Substitutions in a minibinder against a Lactobacillaceae GNAT family N-acetyltransferase

Target N-acetyltransferase: MKIKTSNQIDSDVYADAIAIRRAVFVQEQHIDEALEIDTVTPATWHYVGYDDTGKPVATARVTPNDPTTGHIQRVATLKAARGHGYARQLLNQIAVDEAAKGYQQLVLGAQVTAQSFYAELGYQPTGAPFMEAGLRHQNMVKVLTPAN

Starting minibinder: RTDAELAALSLPELEREFAAALEVFAAEGGGEQPELVALFRRFLADVRETGGKLSRATLNPYAREQKKYPPKSPPARYARRVFIQMLQTIYNQ

Structure prediction before any mutation:
Amino acid sequence: MKIKTSNQIDSDVYADAIAIRRAVFVQEQHIDEALEIDTVTPATWHYVGYDDTGKPVATARVTPNDPTTGHIQRVATLKAARGHGYARQLLNQIAVDEAAKGYQQLVLGAQVTAQSFYAELGYQPTGAPFMEAGLRHQNMVKVLTPAN
Amino acid sequence: RTDAELAALSLPELEREFAAALEVFAAEGGGEQPELVALFRRFLADVRETGGKLSRATLNPYAREQKKYPPKSPPARYARRVFIQMLQTIYNQ
């Protein structure tokens, strides 16, 4: 899988990220587009993974949480592309790239049903579980290893 | 305020901005759009009651319902912009 990133809203990467989010969050999960598609600045980096045919299949983004912490949001894989390890490969590359930018840790909020997936990637629970939309969620953190 | 300026505000700051914008809208065109005023008042009350801890199941209906009432005045349009930013800020928490 080839991974590309951009902080520019006029980039193909941004357009591909939005298309995946529309397919997964708007169309599949029925989140209203006005809620899902927000205003972003160049501080936010979008990542897209492309399969061997060049099709965009997975996305996530990183927004600054503080000077040493990146916040991962909008993790999505197209339904037909699930079960191929694309989200895992994408998140591993994001950890490498964001460490190279100087972040010391990445944080995210996970549904409890996805907690073991993130734990396998080196994320650890932080704080107490909480309820959101009737579902249990857990904030998780990964401490980043500086790139050499 | 621009959309970028609104996106930089904290939720308490957005709440104050929305309350002020809603008051102007209600006074200067609310009689033409009573359902939109009522929707915005209901949302503000929900934000205050929960401390801004609203789920996707609550936020999504608000995002859908407001589309039924396109704003018809400059105060209504600004109040709607702040409303949308509050929805997104809560959703992104």

The structures and binding effects described here, however plausible, were computed rather than measured.

The first variant carried L87K and Q88M in helix 5. Binder L87 had grazed target L35, while Q88 had hydrogen-bonded to the target backbone at A34 and I37 and rested against D38. With both applied, predicted binding was greatly reduced, and they were discarded. No reliable pose emerged, possibly because methionine cannot reproduce glutamine's hydrogen bonds.

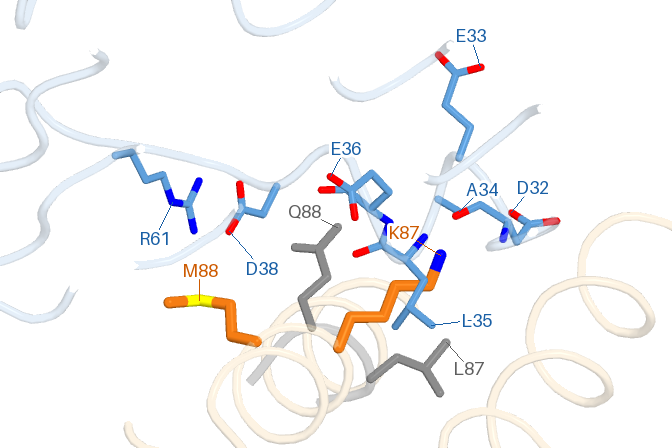
L87K and Q88M overlaid on the earlier pose (old side chains gray, new orange), with target D32–E36, D38 and R61 in blue. The close-ups each come from a single predicted structure, whose polar contacts are dashed; the text counts only contacts that most of the models share.

The next variant combined N60Q in helix 4 with Y91F in helix 5. N60 had contacted target I31 and the H30 and D32 backbone; Y91 had lain against target I31, L35 and R74 and hydrogen-bonded to E36. The complex was predicted to be more stable, and this became the working design. Q60 kept the D32 hydrogen bond and reached L35, F91 retained the packing, and binder R56 exchanged target Q29 and I31 for E132. The largely nonpolar patch may not need a hydroxyl, although neither substitution was tested alone.

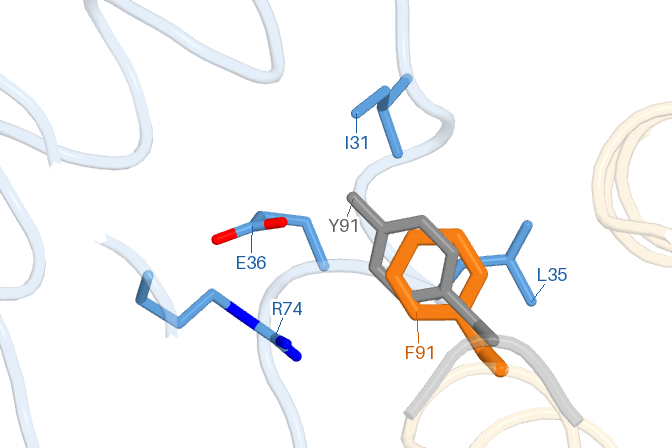
Y91F with target I31, L35, E36 and R74.

A57S altered a helix 4 residue that had brushed target E132, and Y78E a helix 5 residue without steady contacts. This variant was predicted to bind more tightly and was carried forward. S57 lightly touched target E132 and A133, binder R64 gained a hydrogen bond to the target H30 backbone, and R56 lost its salt bridge. These shifts did not clearly explain the gain.

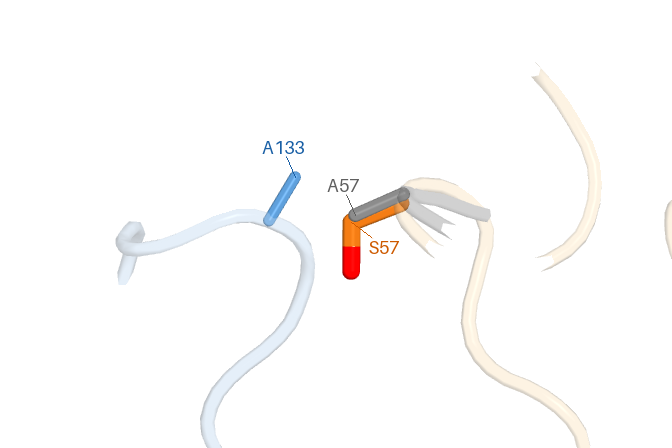
A57S with target A133.

A4L (helix 1), L9M (a loop), F40M (helix 3) and L87M came together. A4 had skimmed target T39 and T41, and L87 had contacted L35; the others had no steady partners. Modelling suggested enhanced recognition, and all four joined the working design. L4 settled against T41 and M87 against L35, so improved nonpolar packing may have contributed.

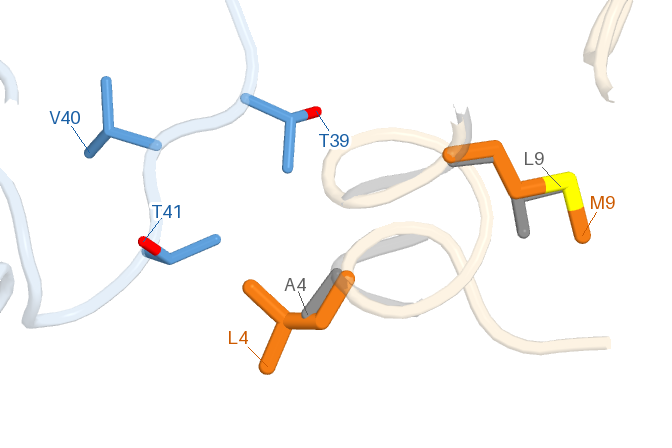
A4L and L9M with target T39, V40 and T41.

S57D, A63K and K67R in helix 4 accompanied N92T in helix 5. S57 had bordered target E132, A63 had contacted D32 and L35, K67 had formed a salt bridge with D32, and N92 had hydrogen-bonded to D38, R74 and, through its backbone, Q73. With these applied, expected binding fell sharply, and the variant was dropped. It could not be placed reliably, leaving the cause unresolved.

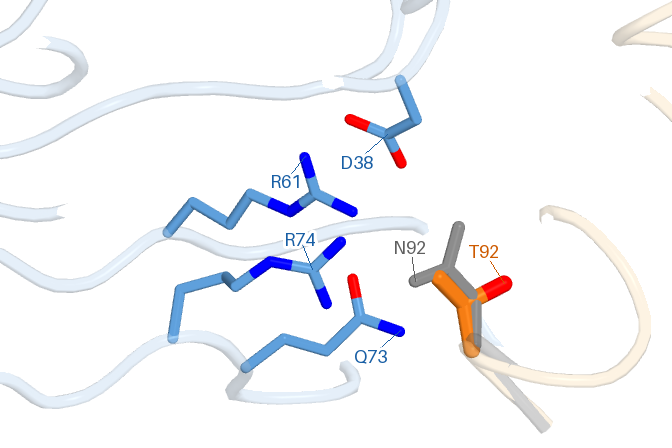
N92T overlaid on the earlier pose, with target D38, R61, Q73 and R74.

A63I, Q66L, Q85R and N92R followed. Besides A63 and the hydrogen-bonding N92, these replaced glutamines that had grazed target A34 and T39. The modelled complex was far less stable, and none was kept. I63 preserved its contacts and R85 hydrogen-bonded to T39, but R92 only brushed target H71, Q73 and R74. Losing the asparagine's bonds probably outweighed any gain.

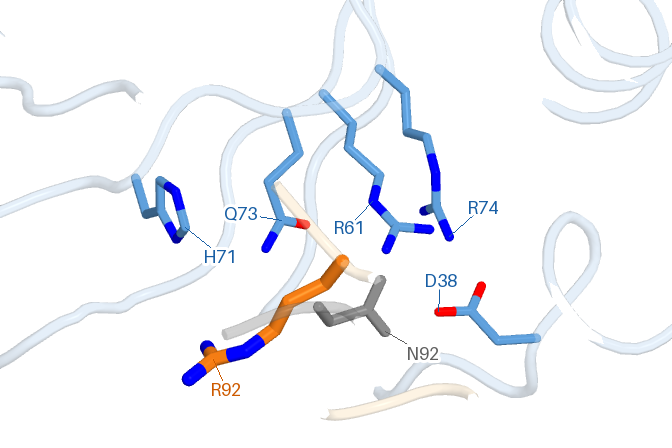
N92R with target D38, R61, H71, Q73 and R74.

R64H and F91I replaced an arginine now only skimming target H30 and D32, and the ring covering I31, L35 and R74. The variant was predicted to bind much more loosely and was rejected. H64 grazed D32, and I91 held only L35, suggesting that a smaller, branched side chain could not span the patch.

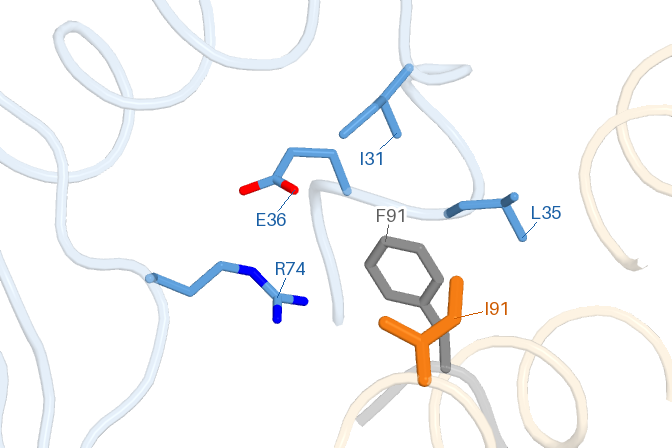
F91I with target I31, L35, E36 and R74.

D3L was paired with Q88V. D3, in helix 1, had brushed target T39; Q88 had hydrogen-bonded to the A34, I37 and T39 backbone. Modelling suggested hindered recognition, so the working design stood. L3 remained peripheral, while V88 kept only the packing against target D38, presumably at a cost because valine's side chain cannot hydrogen-bond.

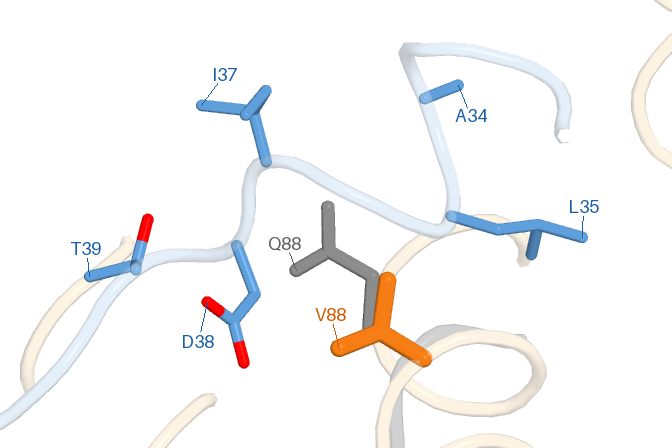
Q88V with target A34, L35, I37, D38 and T39.

R64N and K67Y exchanged the binder's positive charges near target D32, including its salt-bridge partner. With both applied, predicted binding was greatly reduced, and neither was retained. N64 and Y67 made only glancing contacts, likely leaving the aspartate's charge uncompensated.

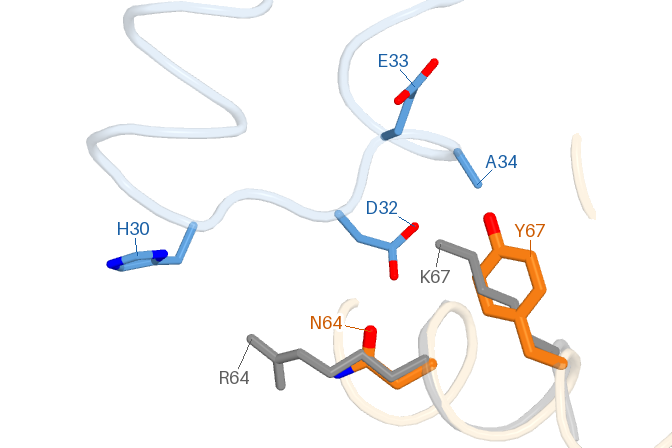
K67Y and R64N with target H30, D32, E33 and A34.

A63R and Q88N changed the alanine against target D32 and L35 and the glutamine bonded to the target backbone. The complex was predicted to be far less stable, and the pair was discarded. No dependable pose was found; arginine may have crowded the interface, or the shorter amide may have fallen short of its partners.

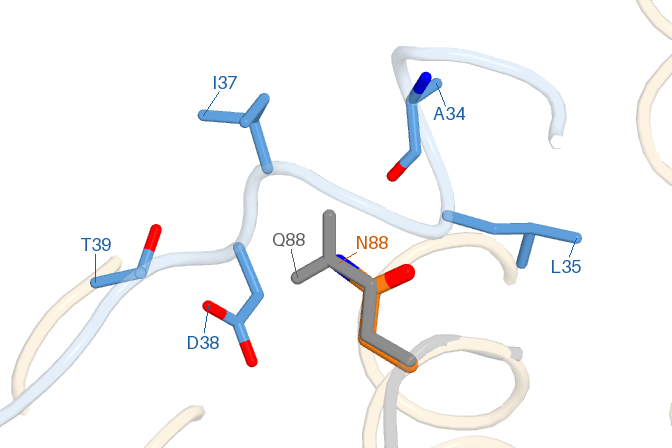
Q88N with target A34, L35, I37, D38 and T39.

L4E and N92R replaced the leucine on target T41 and the asparagine linking D38 and R74. This variant was expected to bind more loosely and was set aside. E4 touched the target only lightly, and R92 kept just its backbone bond to Q73. Either loss could have mattered.

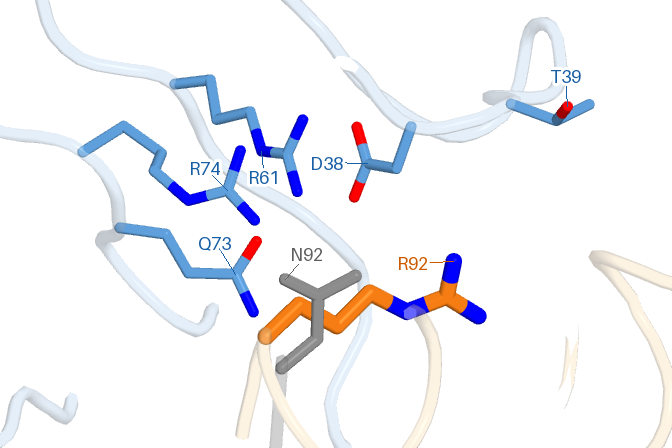
N92R with target D38, T39, R61, Q73 and R74.

Q60W accompanied the reversion F91Y. Both old residues had contacted target I31 and L35, with Q60 also hydrogen-bonding to the H30 and D32 backbone. Modelling suggested severely hindered recognition, and the working design was unchanged. W60 retained only L35, and Y91 only L35 and R74. Since tyrosine had reached I31 in the starting design, the bulky tryptophan was plausibly the larger disturbance.

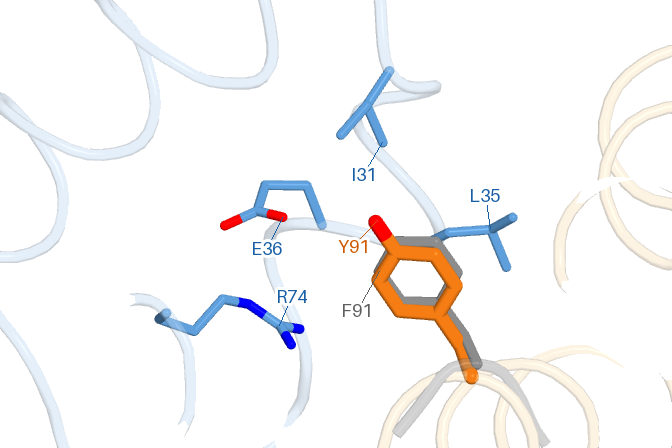
F91Y with target I31, L35, E36 and R74.

K67E, I84Q, Q88G and F91Q altered, respectively, the salt bridge to target D32, a marginal contact with A34, the backbone hydrogen bonds and the aromatic packing. With these applied, computed binding dropped steeply, and all were rejected. No pose was trustworthy, but repulsion from D32 and the removal of anchoring side chains were likely contributors.

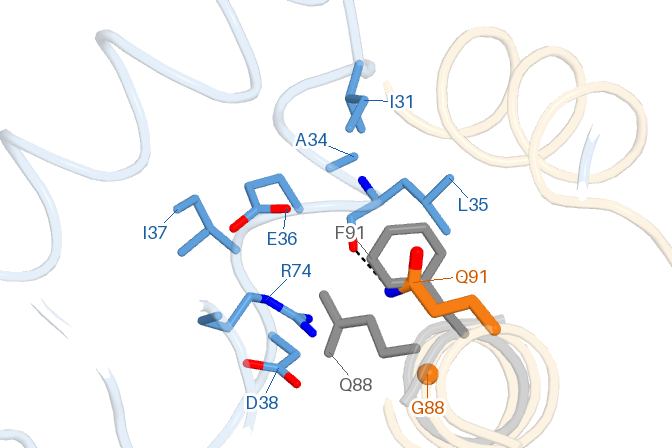
F91Q and Q88G with target I31, A34–D38 and R74.

L4V and A7E changed helix 1 residues resting on target T41 and T39, respectively. The predicted complex was less stable, and the pair was not adopted. E7 still contacted T39, whereas V4 merely grazed both threonines, perhaps being too short to pack well.

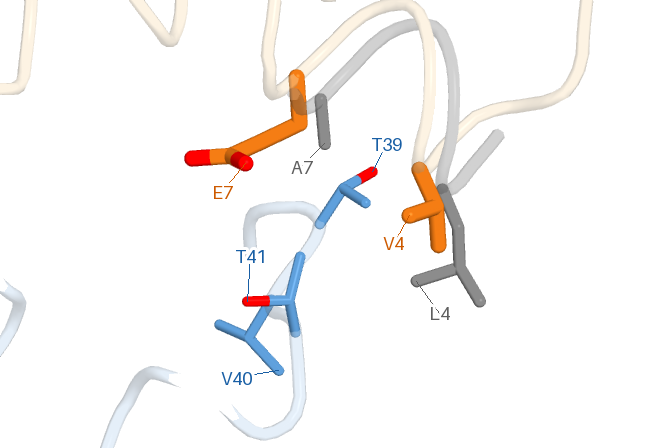
L4V and A7E with target T39, V40 and T41.

L4F and N92D revisited the packing on target T41 and the hydrogen bonds to D38 and R74. The variant was predicted to bind far more loosely and was dropped. F4 maintained its contact. D92 formed salt bridges with target R61 and R74 but lay close to D38, whose repulsion may have dominated.

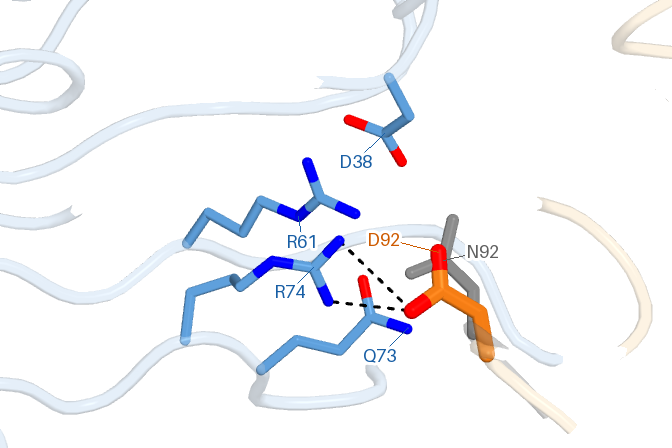
N92D with target D38, R61, Q73 and R74.

Q66I and N92E replaced a helix 4 glutamine bordering target A34 and the same hydrogen-bonding asparagine. Modelling suggested strongly hindered recognition, and neither was kept. I66 had no steady contact. E92 paired with target R61 and R74 and hydrogen-bonded to Q73, yet also approached D38, again suggesting a charge conflict.

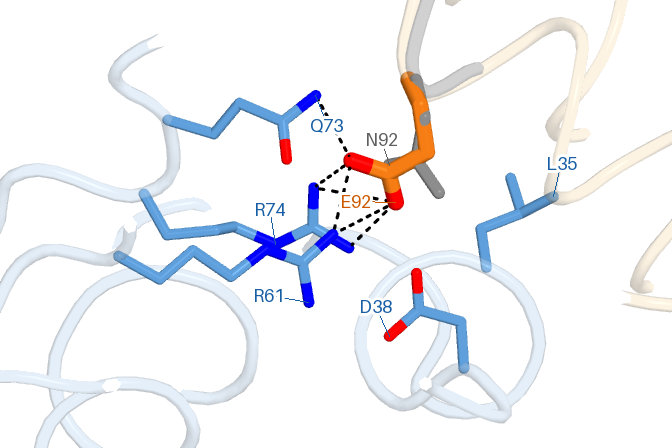
N92E with target L35, D38, R61, Q73 and R74.

The best design overall carried A4L, L9M, F40M, A57S, N60Q, Y78E, L87M and Y91F. Its interface was modelled with confidence, and its predicted binding far exceeded that of the starting design.

Final sequence: RTDLELAAMSLPELEREFAAALEVFAAEGGGEQPELVALMRRFLADVRETGGKLSRSTLQPYAREQKKYPPKSPPAREARRVFIQMMQTIFNQ

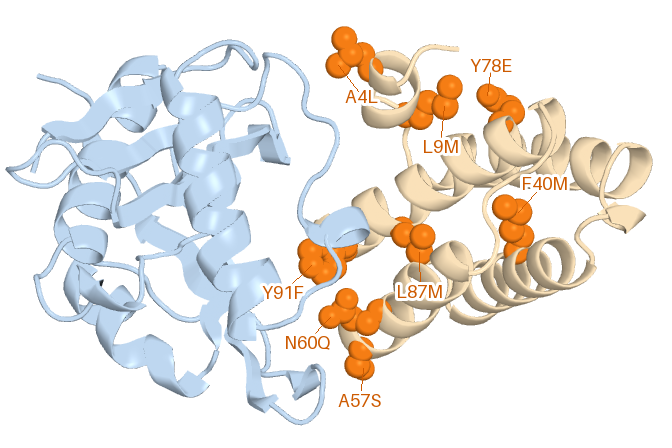
The final complex, with the target pale blue, the binder pale orange and side chains differing from the start as orange spheres.

Although substitutions were never tested singly, the predictions favored helices 4 and 5 engaging target H30–T39 and R74. The preferred binder had glutamines at 60 and 88 to hydrogen-bond with the target backbone, phenylalanine at 91 across I31, L35 and R74, lysine at 67 opposite D32, and a neutral asparagine at 92 between D38 and R74. Binder L59, a small A63 and M87 surrounded target L35, while L4 and A7 added nonpolar contacts with T41 and T39. The predictions disfavored variants with either charge at 92, a shorter or nonpolar residue at 88, a nonaromatic residue at 91, added bulk at 63, tryptophan at 60, or no positive charge at 67.